CyaY is a bacterial relative of frataxin involved in iron-sulfur cluster assembly, and here it is the target for a nanobody.

Target sequence: MDQHEFMQLADQCLARAAAWLEQLDPDEVDYLTGDGVLTMEFGDGSRFVLSRQSATSQIWLAASAAGLHYTYDAASRQWLDDKHGDQLFSRLNKLVADKLGHPVAQ

Starting nanobody: EVQLQESGGGLVQAGGSLRLSCAASGSISGINFMGWYRQAPGKQREVVAVIFVIGVTAYVDSVKGRFTISRDNAKNTVYLQMNSLKPEDTAVYYCNVEFASRDRPPEWGKGTLVTVSS

Predicted structure:
Amino acid sequence: MDQHEFMQLADQCLARAAAWLEQLDPDEVDYLTGDGVLTMEFGDGSRFVLSRQSATSQIWLAASAAGLHYTYDAASRQWLDDKHGDQLFSRLNKLVADKLGHPVAQ
Amino acid sequence: EVQLQESGGGLVQAGGSLRLSCAASGSISGINFMGWYRQAPGKQREVVAVIFVIGVTAYVDSVKGRFTISRDNAKNTVYLQMNSLKPEDTAVYYCNVEFASRDRPPEWGKGTLVTVSS
């Protein structure tokens, strides 16, 4: 994947995450976007980070000290975990729901 | 232009410890994160640990609980404390900086060799 294509897909990924987080209760999870980074902040002061990683053409999710990394799969048009093939947005939804202690919208 | 100076690699027996250091100098504004990557012979370079400028840390599963990444903001230096080392940790370890701006490519150190003997 060339770097221009990666940057476009990464922008779309971060924008999709932001649009999803905007649907949630801001009193439970707030978020801030920057160039190539999205930071989630929870009521207990803990934070998750979703970041492009241009060195490896990946999206990194830093959540509860775990470093999860995802590569874009052109065939499925999804960001997939290279170990288990888990989808980024499915995993992110679960991690946020677990953090909040209740299910959240998809 | 960023210069990354790594130190702390070497030969150690399994179960031992090493501490890597990476000092960043030059045009260091706009850093999103710094981290450590490693490359074993015949393998792809893989991420080991990162520390974001906001202080959030993350680790690959194989080192979680054994390795600790930290940063001294006053010195712009990142450390990797490696405990309970295993032969599979043998690799060249590279310091890396990723910038927030899409116009700045990531920068790499020259690498430092860590060899863990059984």

The site covers a stretch of CyaY's β-sheet, including V49, S51, R52, Q53 and W60, along with neighboring loops and a helix bearing M7 and D11. Residues are numbered sequentially along each chain, with no antibody numbering scheme, and every mutation is in the nanobody. All structures and binding outcomes here are computer predictions, not measurements.

T57, in CDR2, only grazes the target's A65. Would T57S count as an affinity-maturing change?

Prediction: Yes, it matures affinity, and this candidate becomes the current lead. Serine makes the same faint contact, so the interface offers no clear explanation for the gain.

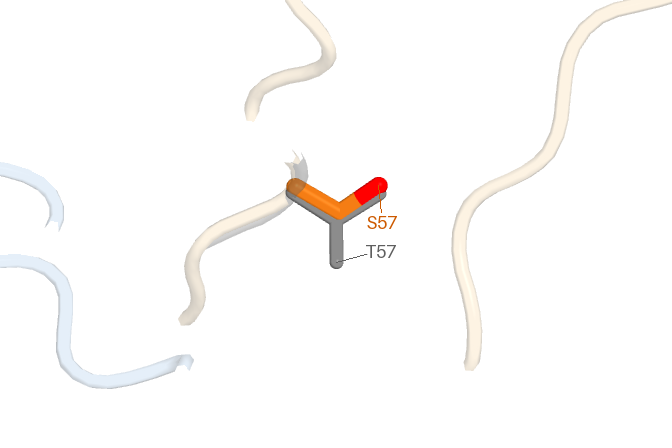
T57S, with no target residue near enough to draw; close-ups show old side chains in gray, new ones in orange and target residues in blue. Here and below, any dashes link polar atoms that lie close in one sampled model; some don't hold up in repeat predictions, and the text doesn't count them.

E98, in CDR3, rests against the target's Q53 and S54, hydrogen bonding to both the backbone and side chain of S54. What does E98L do to binding?

Prediction: It weakens binding sharply, and the model finds no reliable bound arrangement. Leucine's side chain cannot hydrogen bond, so the likely cost is a polar anchor on this loop. E98 stays.

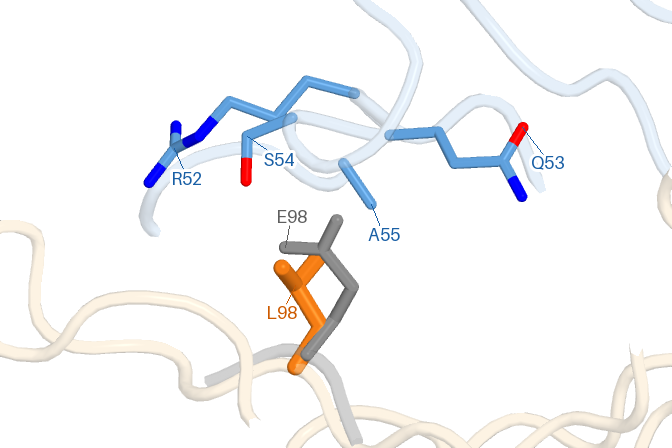
E98L, overlaid on the earlier design's pose, beside the target's R52, Q53, S54 and A55.

The lead's S57 still just brushes the target's A65. Does S57A leave binding unchanged?

Prediction: Yes, essentially unchanged, so the lead keeps serine. Alanine brushes A65 too, while the nanobody's I54 loses contact with the target's T39. The hydroxyl at position 57 appears dispensable.

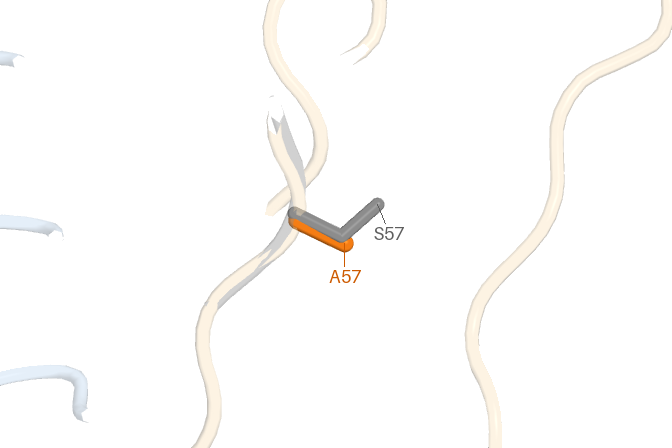
S57A, with no target residue near enough to draw.

F33, in CDR1, leans on the target's Q53. In CDR3, A100 hydrogen bonds through its backbone to the target's R52, and S101 skims D35 and R52. Is it true that F33L, A100K and S101V together would leave binding unaffected?

Prediction: No, binding would drop steeply. K100 keeps the backbone bond and reaches the target's D35, but L33 only grazes S51 and Q53, and V101 hardly meets R52. Looser packing at position 33 may contribute, though the mutations cannot be judged separately.

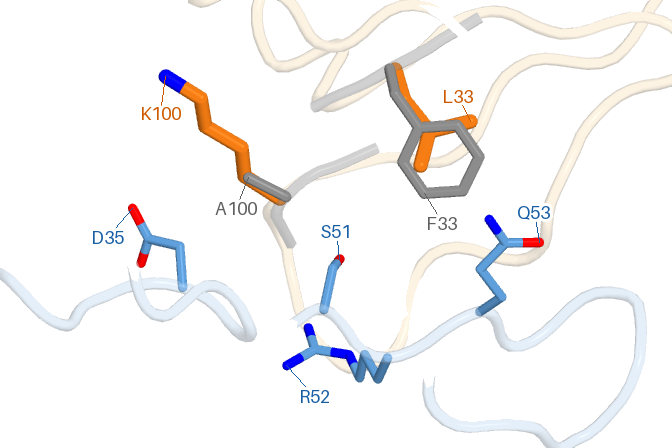
A100K and F33L near the target's D35, S51, R52 and Q53.

In CDR2, F52 lies across the target's V49, S51 and W60, V53 has no consistent partner, and S57 sits at the edge of the target's A65. What happens if we go with F52P, V53S and S57P?

Prediction: Binding gets much weaker, with no dependable pose. Removing an aromatic ring while adding two backbone-restricting prolines could both strip away packing and distort CDR2.

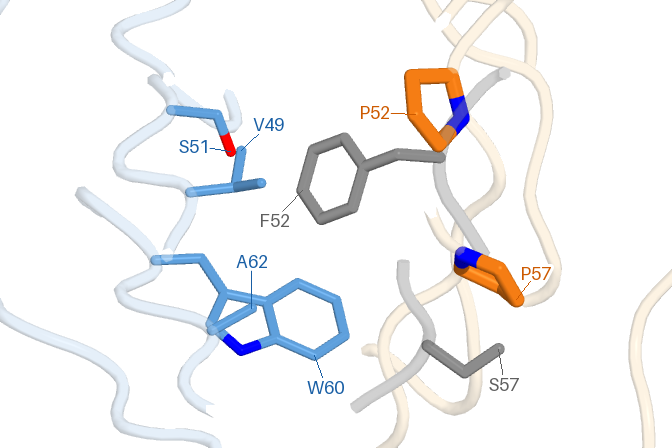
F52P and S57P with the target's V49, S51, W60 and A62.

F33 contacts the target's Q53, Y59 in CDR2 pairs backbone to backbone with the target's A65 and G67, and R102 in CDR3 forms a salt bridge with the target's D11 while sitting near its like-charged R52. Would F33L, Y59V and R102K mature affinity?

Prediction: No, they erode it. V59 preserves the backbone pairing and K102 the salt bridge, but L33 again makes only glancing contact. The nanobody's N32 also loses its hydrogen bond to the target's S51, and its K64 leaves the target's A65. These losses may outweigh new contacts between the nanobody's A58 and the target's A65 and A66.

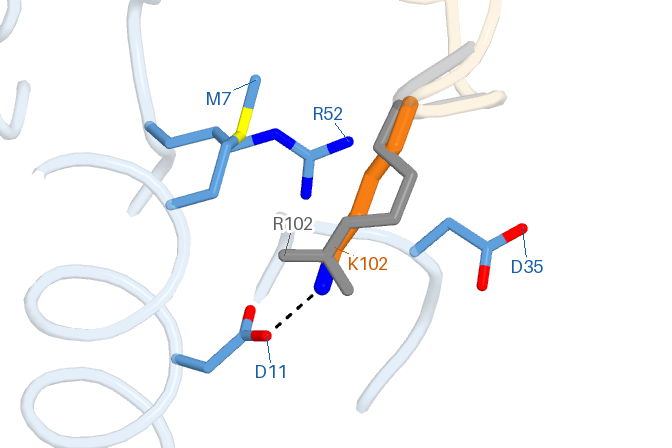
R102K among the target's M7, D11, D35 and R52.

I54, in CDR2, nestles against the target's T39 and makes a backbone hydrogen bond to R47. Y59 pairs with the target's A65 and G67, and N96 in CDR3 grazes the target's A55. What do I54L, Y59F and N96Q do to binding?

Prediction: They weaken it. F59 keeps the pairing and Q96 only skims the target's Q53 and A55. L54 gives up both the T39 packing and the R47 bond, making it a plausible but unproven cause.

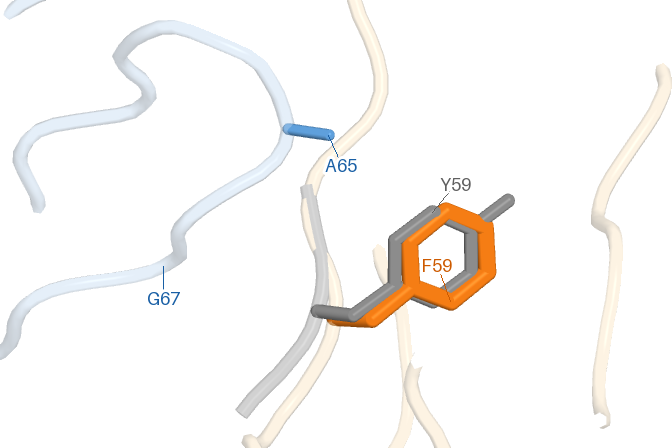
Y59F beside the target's A65 and G67.

The next candidate changes only F33, whose ring rests on the target's Q53. Does F33T leave binding unchanged?

Prediction: No, binding goes down. Threonine scarcely reaches Q53, and hydrogen bonds disappear from the nanobody's N32 to the target's S51 and from its framework Y37 to Q53. This short, branched side chain seems to surrender the ring's contact without replacing it.

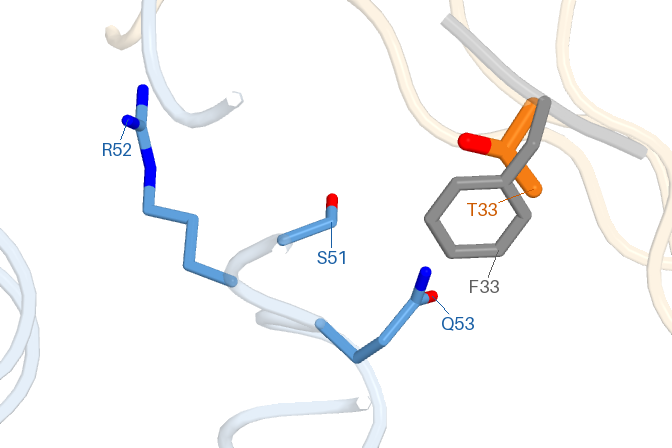
F33T near the target's S51, R52 and Q53.

I54 meets the target's T39 with its side chain and R47 with its backbone. Is it true that I54T would leave binding unaffected?

Prediction: No, binding would fall a long way. The backbone bond survives but the T39 contact goes, suggesting that isoleucine's nonpolar bulk matters. That contact also vanished with S57A at little predicted cost, so it is probably not the whole explanation.

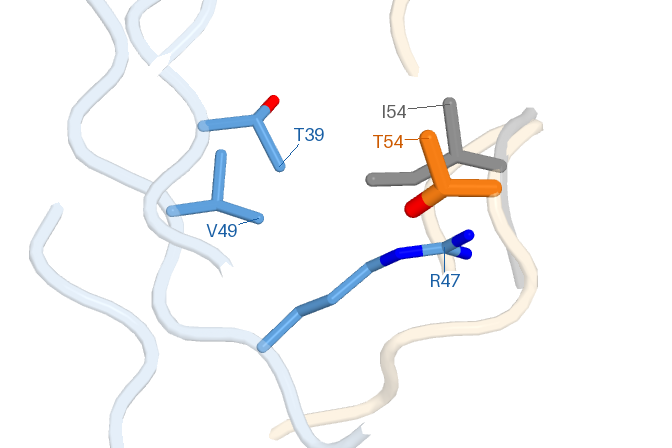
I54T with the target's T39, R47 and V49.

A58, in CDR2, tucks its methyl group against the target's W60 and A62. What happens if we go with A58W?

Prediction: Binding gets far weaker, and no convincing complex emerges. Tryptophan probably cannot fit where CDR2 runs so close to the target's sheet.

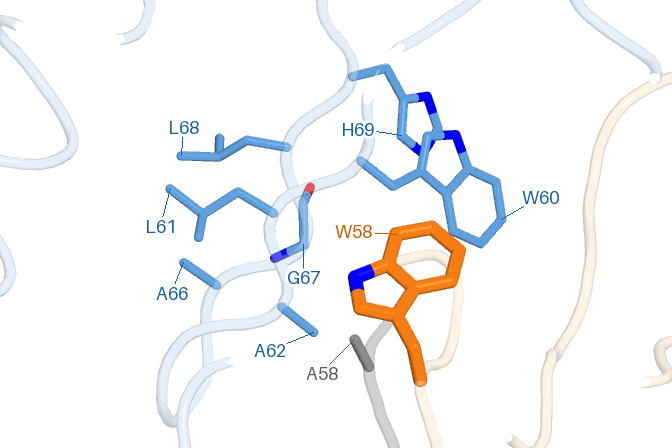
A58W amid the target's W60, A62, A66, G67 and H69.

The lead still has F33 against the target's Q53. Would F33N be an affinity-maturing change?

Prediction: Yes, affinity rises, and this becomes the current lead. N33 hydrogen bonds to Q53, probably because its amide offers a reach and geometry that threonine lacks. Elsewhere, the nanobody's Y37 gains contact with the target's W60 as its A58 loses it, its I54 meets the target's V49, and its D61 forms a salt bridge with the target's K83.

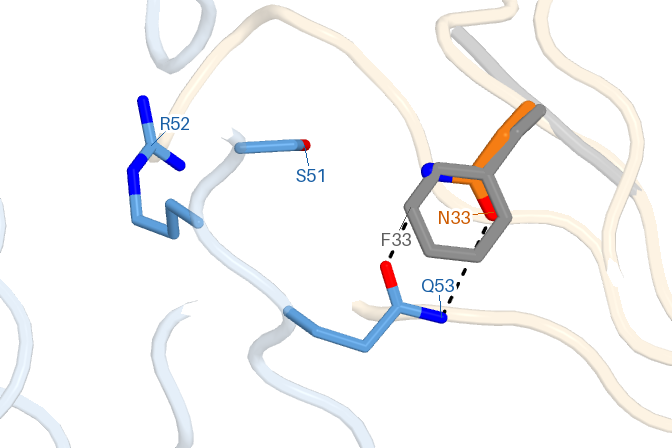
F33N near the target's S51, R52 and Q53.

Next door in CDR1, N32 hydrogen bonds to the target's S51. What does N32W do to binding?

Prediction: It weakens binding. Tryptophan trades that bond for packing against the target's V37. Among other shifts, the nanobody's I54 moves off the target's T39 and V49 toward R47, and its Y37 leaves the target's W60. The large ring may unsettle the surrounding fit, and N32 is retained.

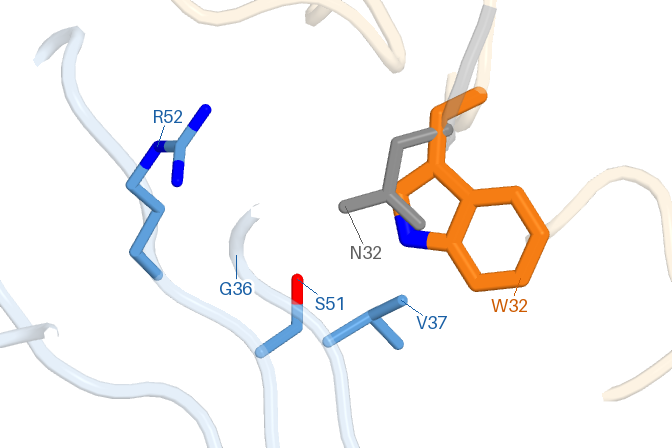
N32W with the target's G36, V37, S51 and R52.

V56 in CDR2 touches the target's V49, Y59 pairs with the target's A65 and G67, and P106 in CDR3 lies against the target's S54 and A55. Do V56M, Y59F and P106T leave binding unchanged?

Prediction: No, binding goes down substantially. M56 spreads across the target's R47, V49, A62 and A63, but F59 loses the backbone pairing, T106 retains only A55, and the nanobody's I54 loses its hold on T39 and R47. Since F59 kept the pairing in an earlier candidate, one possibility is that the longer methionine displaces CDR2.

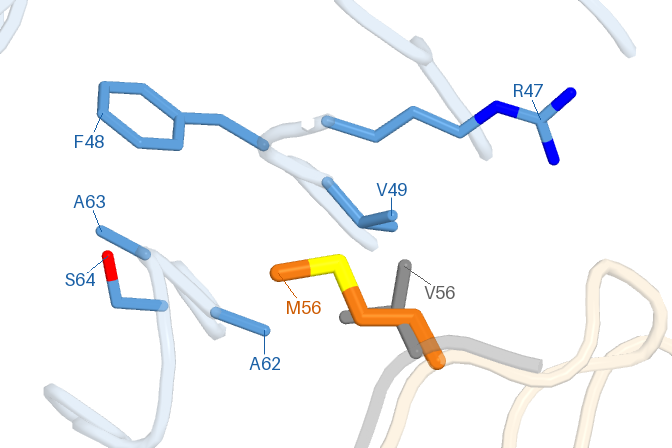
V56M among the target's R47, V49, A62 and A63.

N33 hydrogen bonds to the target's Q53, F52 covers the target's V49 and S51, and S101 lightly meets the target's D35 and R52. Is it true that N33Y, F52L and S101N would leave binding unaffected?

Prediction: No, binding would drop heavily, with no trustworthy pose to inspect. Losing the amide at 33 and the ring at 52 together could explain it, though no single mutation can be blamed.

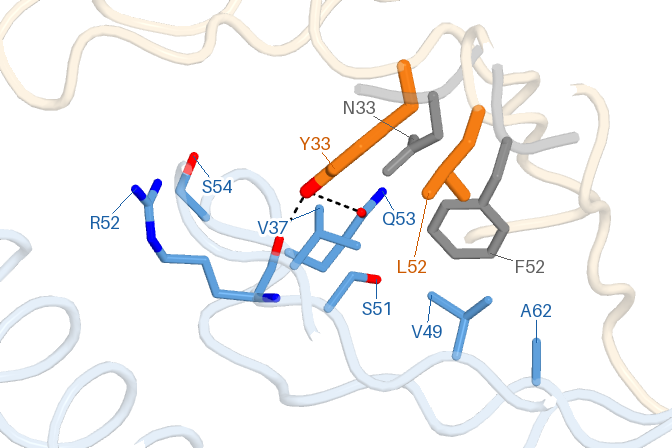
N33Y and F52L near the target's V49, S51, R52 and Q53.

F52 sits on the target's V49 and S51. In CDR3, F99 has no lasting target contact and S101 skims the target's D35 and R52. What happens if we go with F52Y, F99M and S101D?

Prediction: Binding improves, and the current lead takes all three mutations. Y52 keeps the ring's packing and adds a hydrogen bond to the target's S51, while the nanobody's N32 switches from S51 to the backbone of the target's D35. M99 only brushes the target's R52, and D101 has no steady partner. Tyrosine's hydroxyl is an appealing explanation, but F52Y is not tested alone.

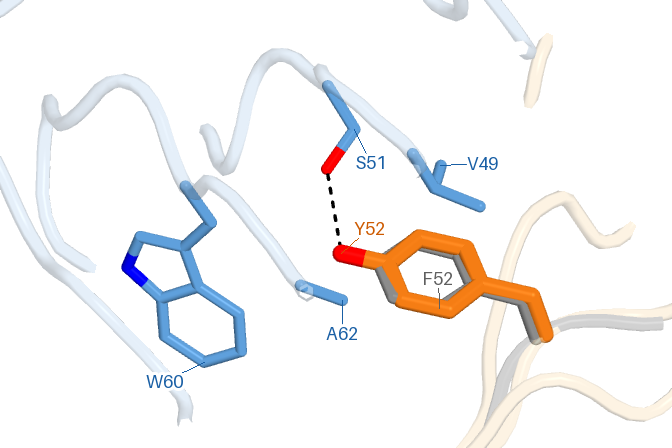
F52Y with the target's V49, S51, W60 and A62.

In this lead, A58 sits against the target's A62. Would A58Y mature affinity?

Prediction: No, it erodes affinity severely. Tyrosine contacts the target's W60, A62, G67 and H69 and hydrogen bonds to H69, yet the neighboring nanobody residue Y59 loses its backbone pairing with A65 and G67. As with tryptophan, the ring seems too large for the gap, and its extra contacts do not compensate.

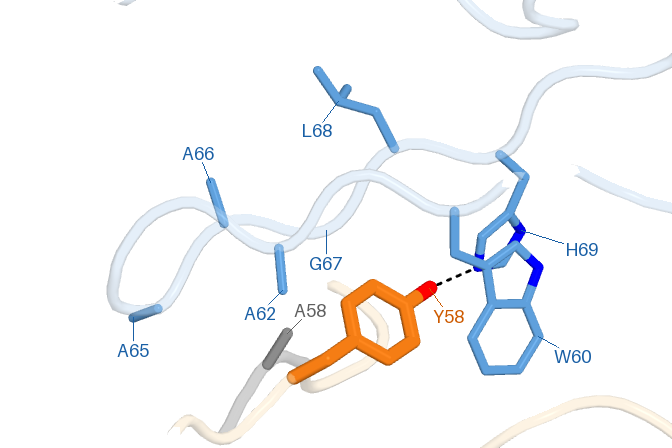
A58Y among the target's W60, A62, A65, G67 and H69.

A100 makes its backbone hydrogen bond to the target's R52. What does A100P do to binding?

Prediction: It weakens binding greatly. The bond disappears, and proline only grazes the target's D35 and R52. The nanobody's R102 also leaves the target's M7, and its P106 leaves S54 and A55. Proline has no backbone NH to donate and restricts the chain, so it likely reshapes CDR3.

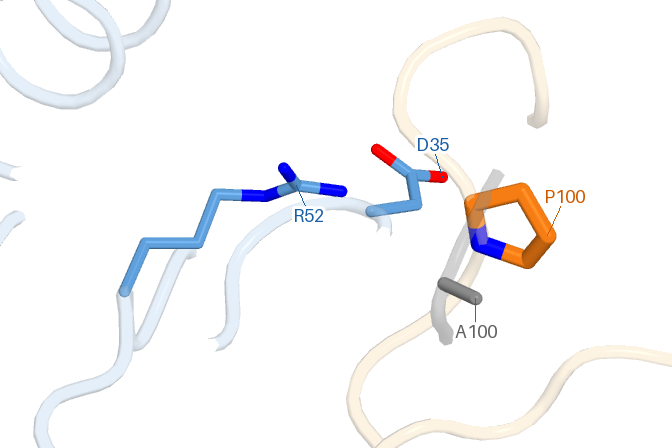
A100P beside the target's D35 and R52.

The best design overall carries T57S, F33N, F52Y, F99M and S101D. It is predicted to bind far better than the starting nanobody, with a confidently modelled interface.

Final nanobody: EVQLQESGGGLVQAGGSLRLSCAASGSISGINNMGWYRQAPGKQREVVAVIYVIGVSAYVDSVKGRFTISRDNAKNTVYLQMNSLKPEDTAVYYCNVEMADRDRPPEWGKGTLVTVSS

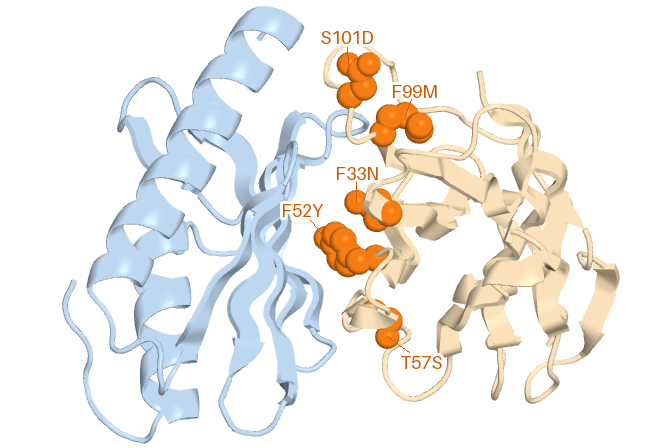
The final complex, with CyaY in pale blue, the nanobody in pale orange and side chains that differ from the start as orange spheres.

For this face of CyaY, the predictions favor well-placed polar groups around the target's S51 to S54. On the nanobody, that means asparagine at 33 and the framework's Y37 for Q53, glutamate at 98 for S54, asparagine at 32 near S51 and D35, and a backbone at 100 free to bond with R52. An aromatic ring at 52 covers the target's V49 and S51, with tyrosine part of the best combination.

Packing comes from the nanobody's I54 against the target's T39, its V56 against V49, its Y37, V47 and V50 against W60, and its P106 and W108 against A55. Small residues suit nanobody positions 57 and 58, the latter apparently leaving room for the backbone at 59 to pair with the target's A65 and G67. The nanobody's R102 and D61 supply opposite charges for the target's D11 and K83, though neither is tested alone.

The predictions argue against large rings at nanobody positions 32 and 58, threonine at 33 or 54, leucine at 98 and proline at 100. Above all, they favor keeping the close backbone fit of CDR2 and CDR3 over adding contacts with larger side chains.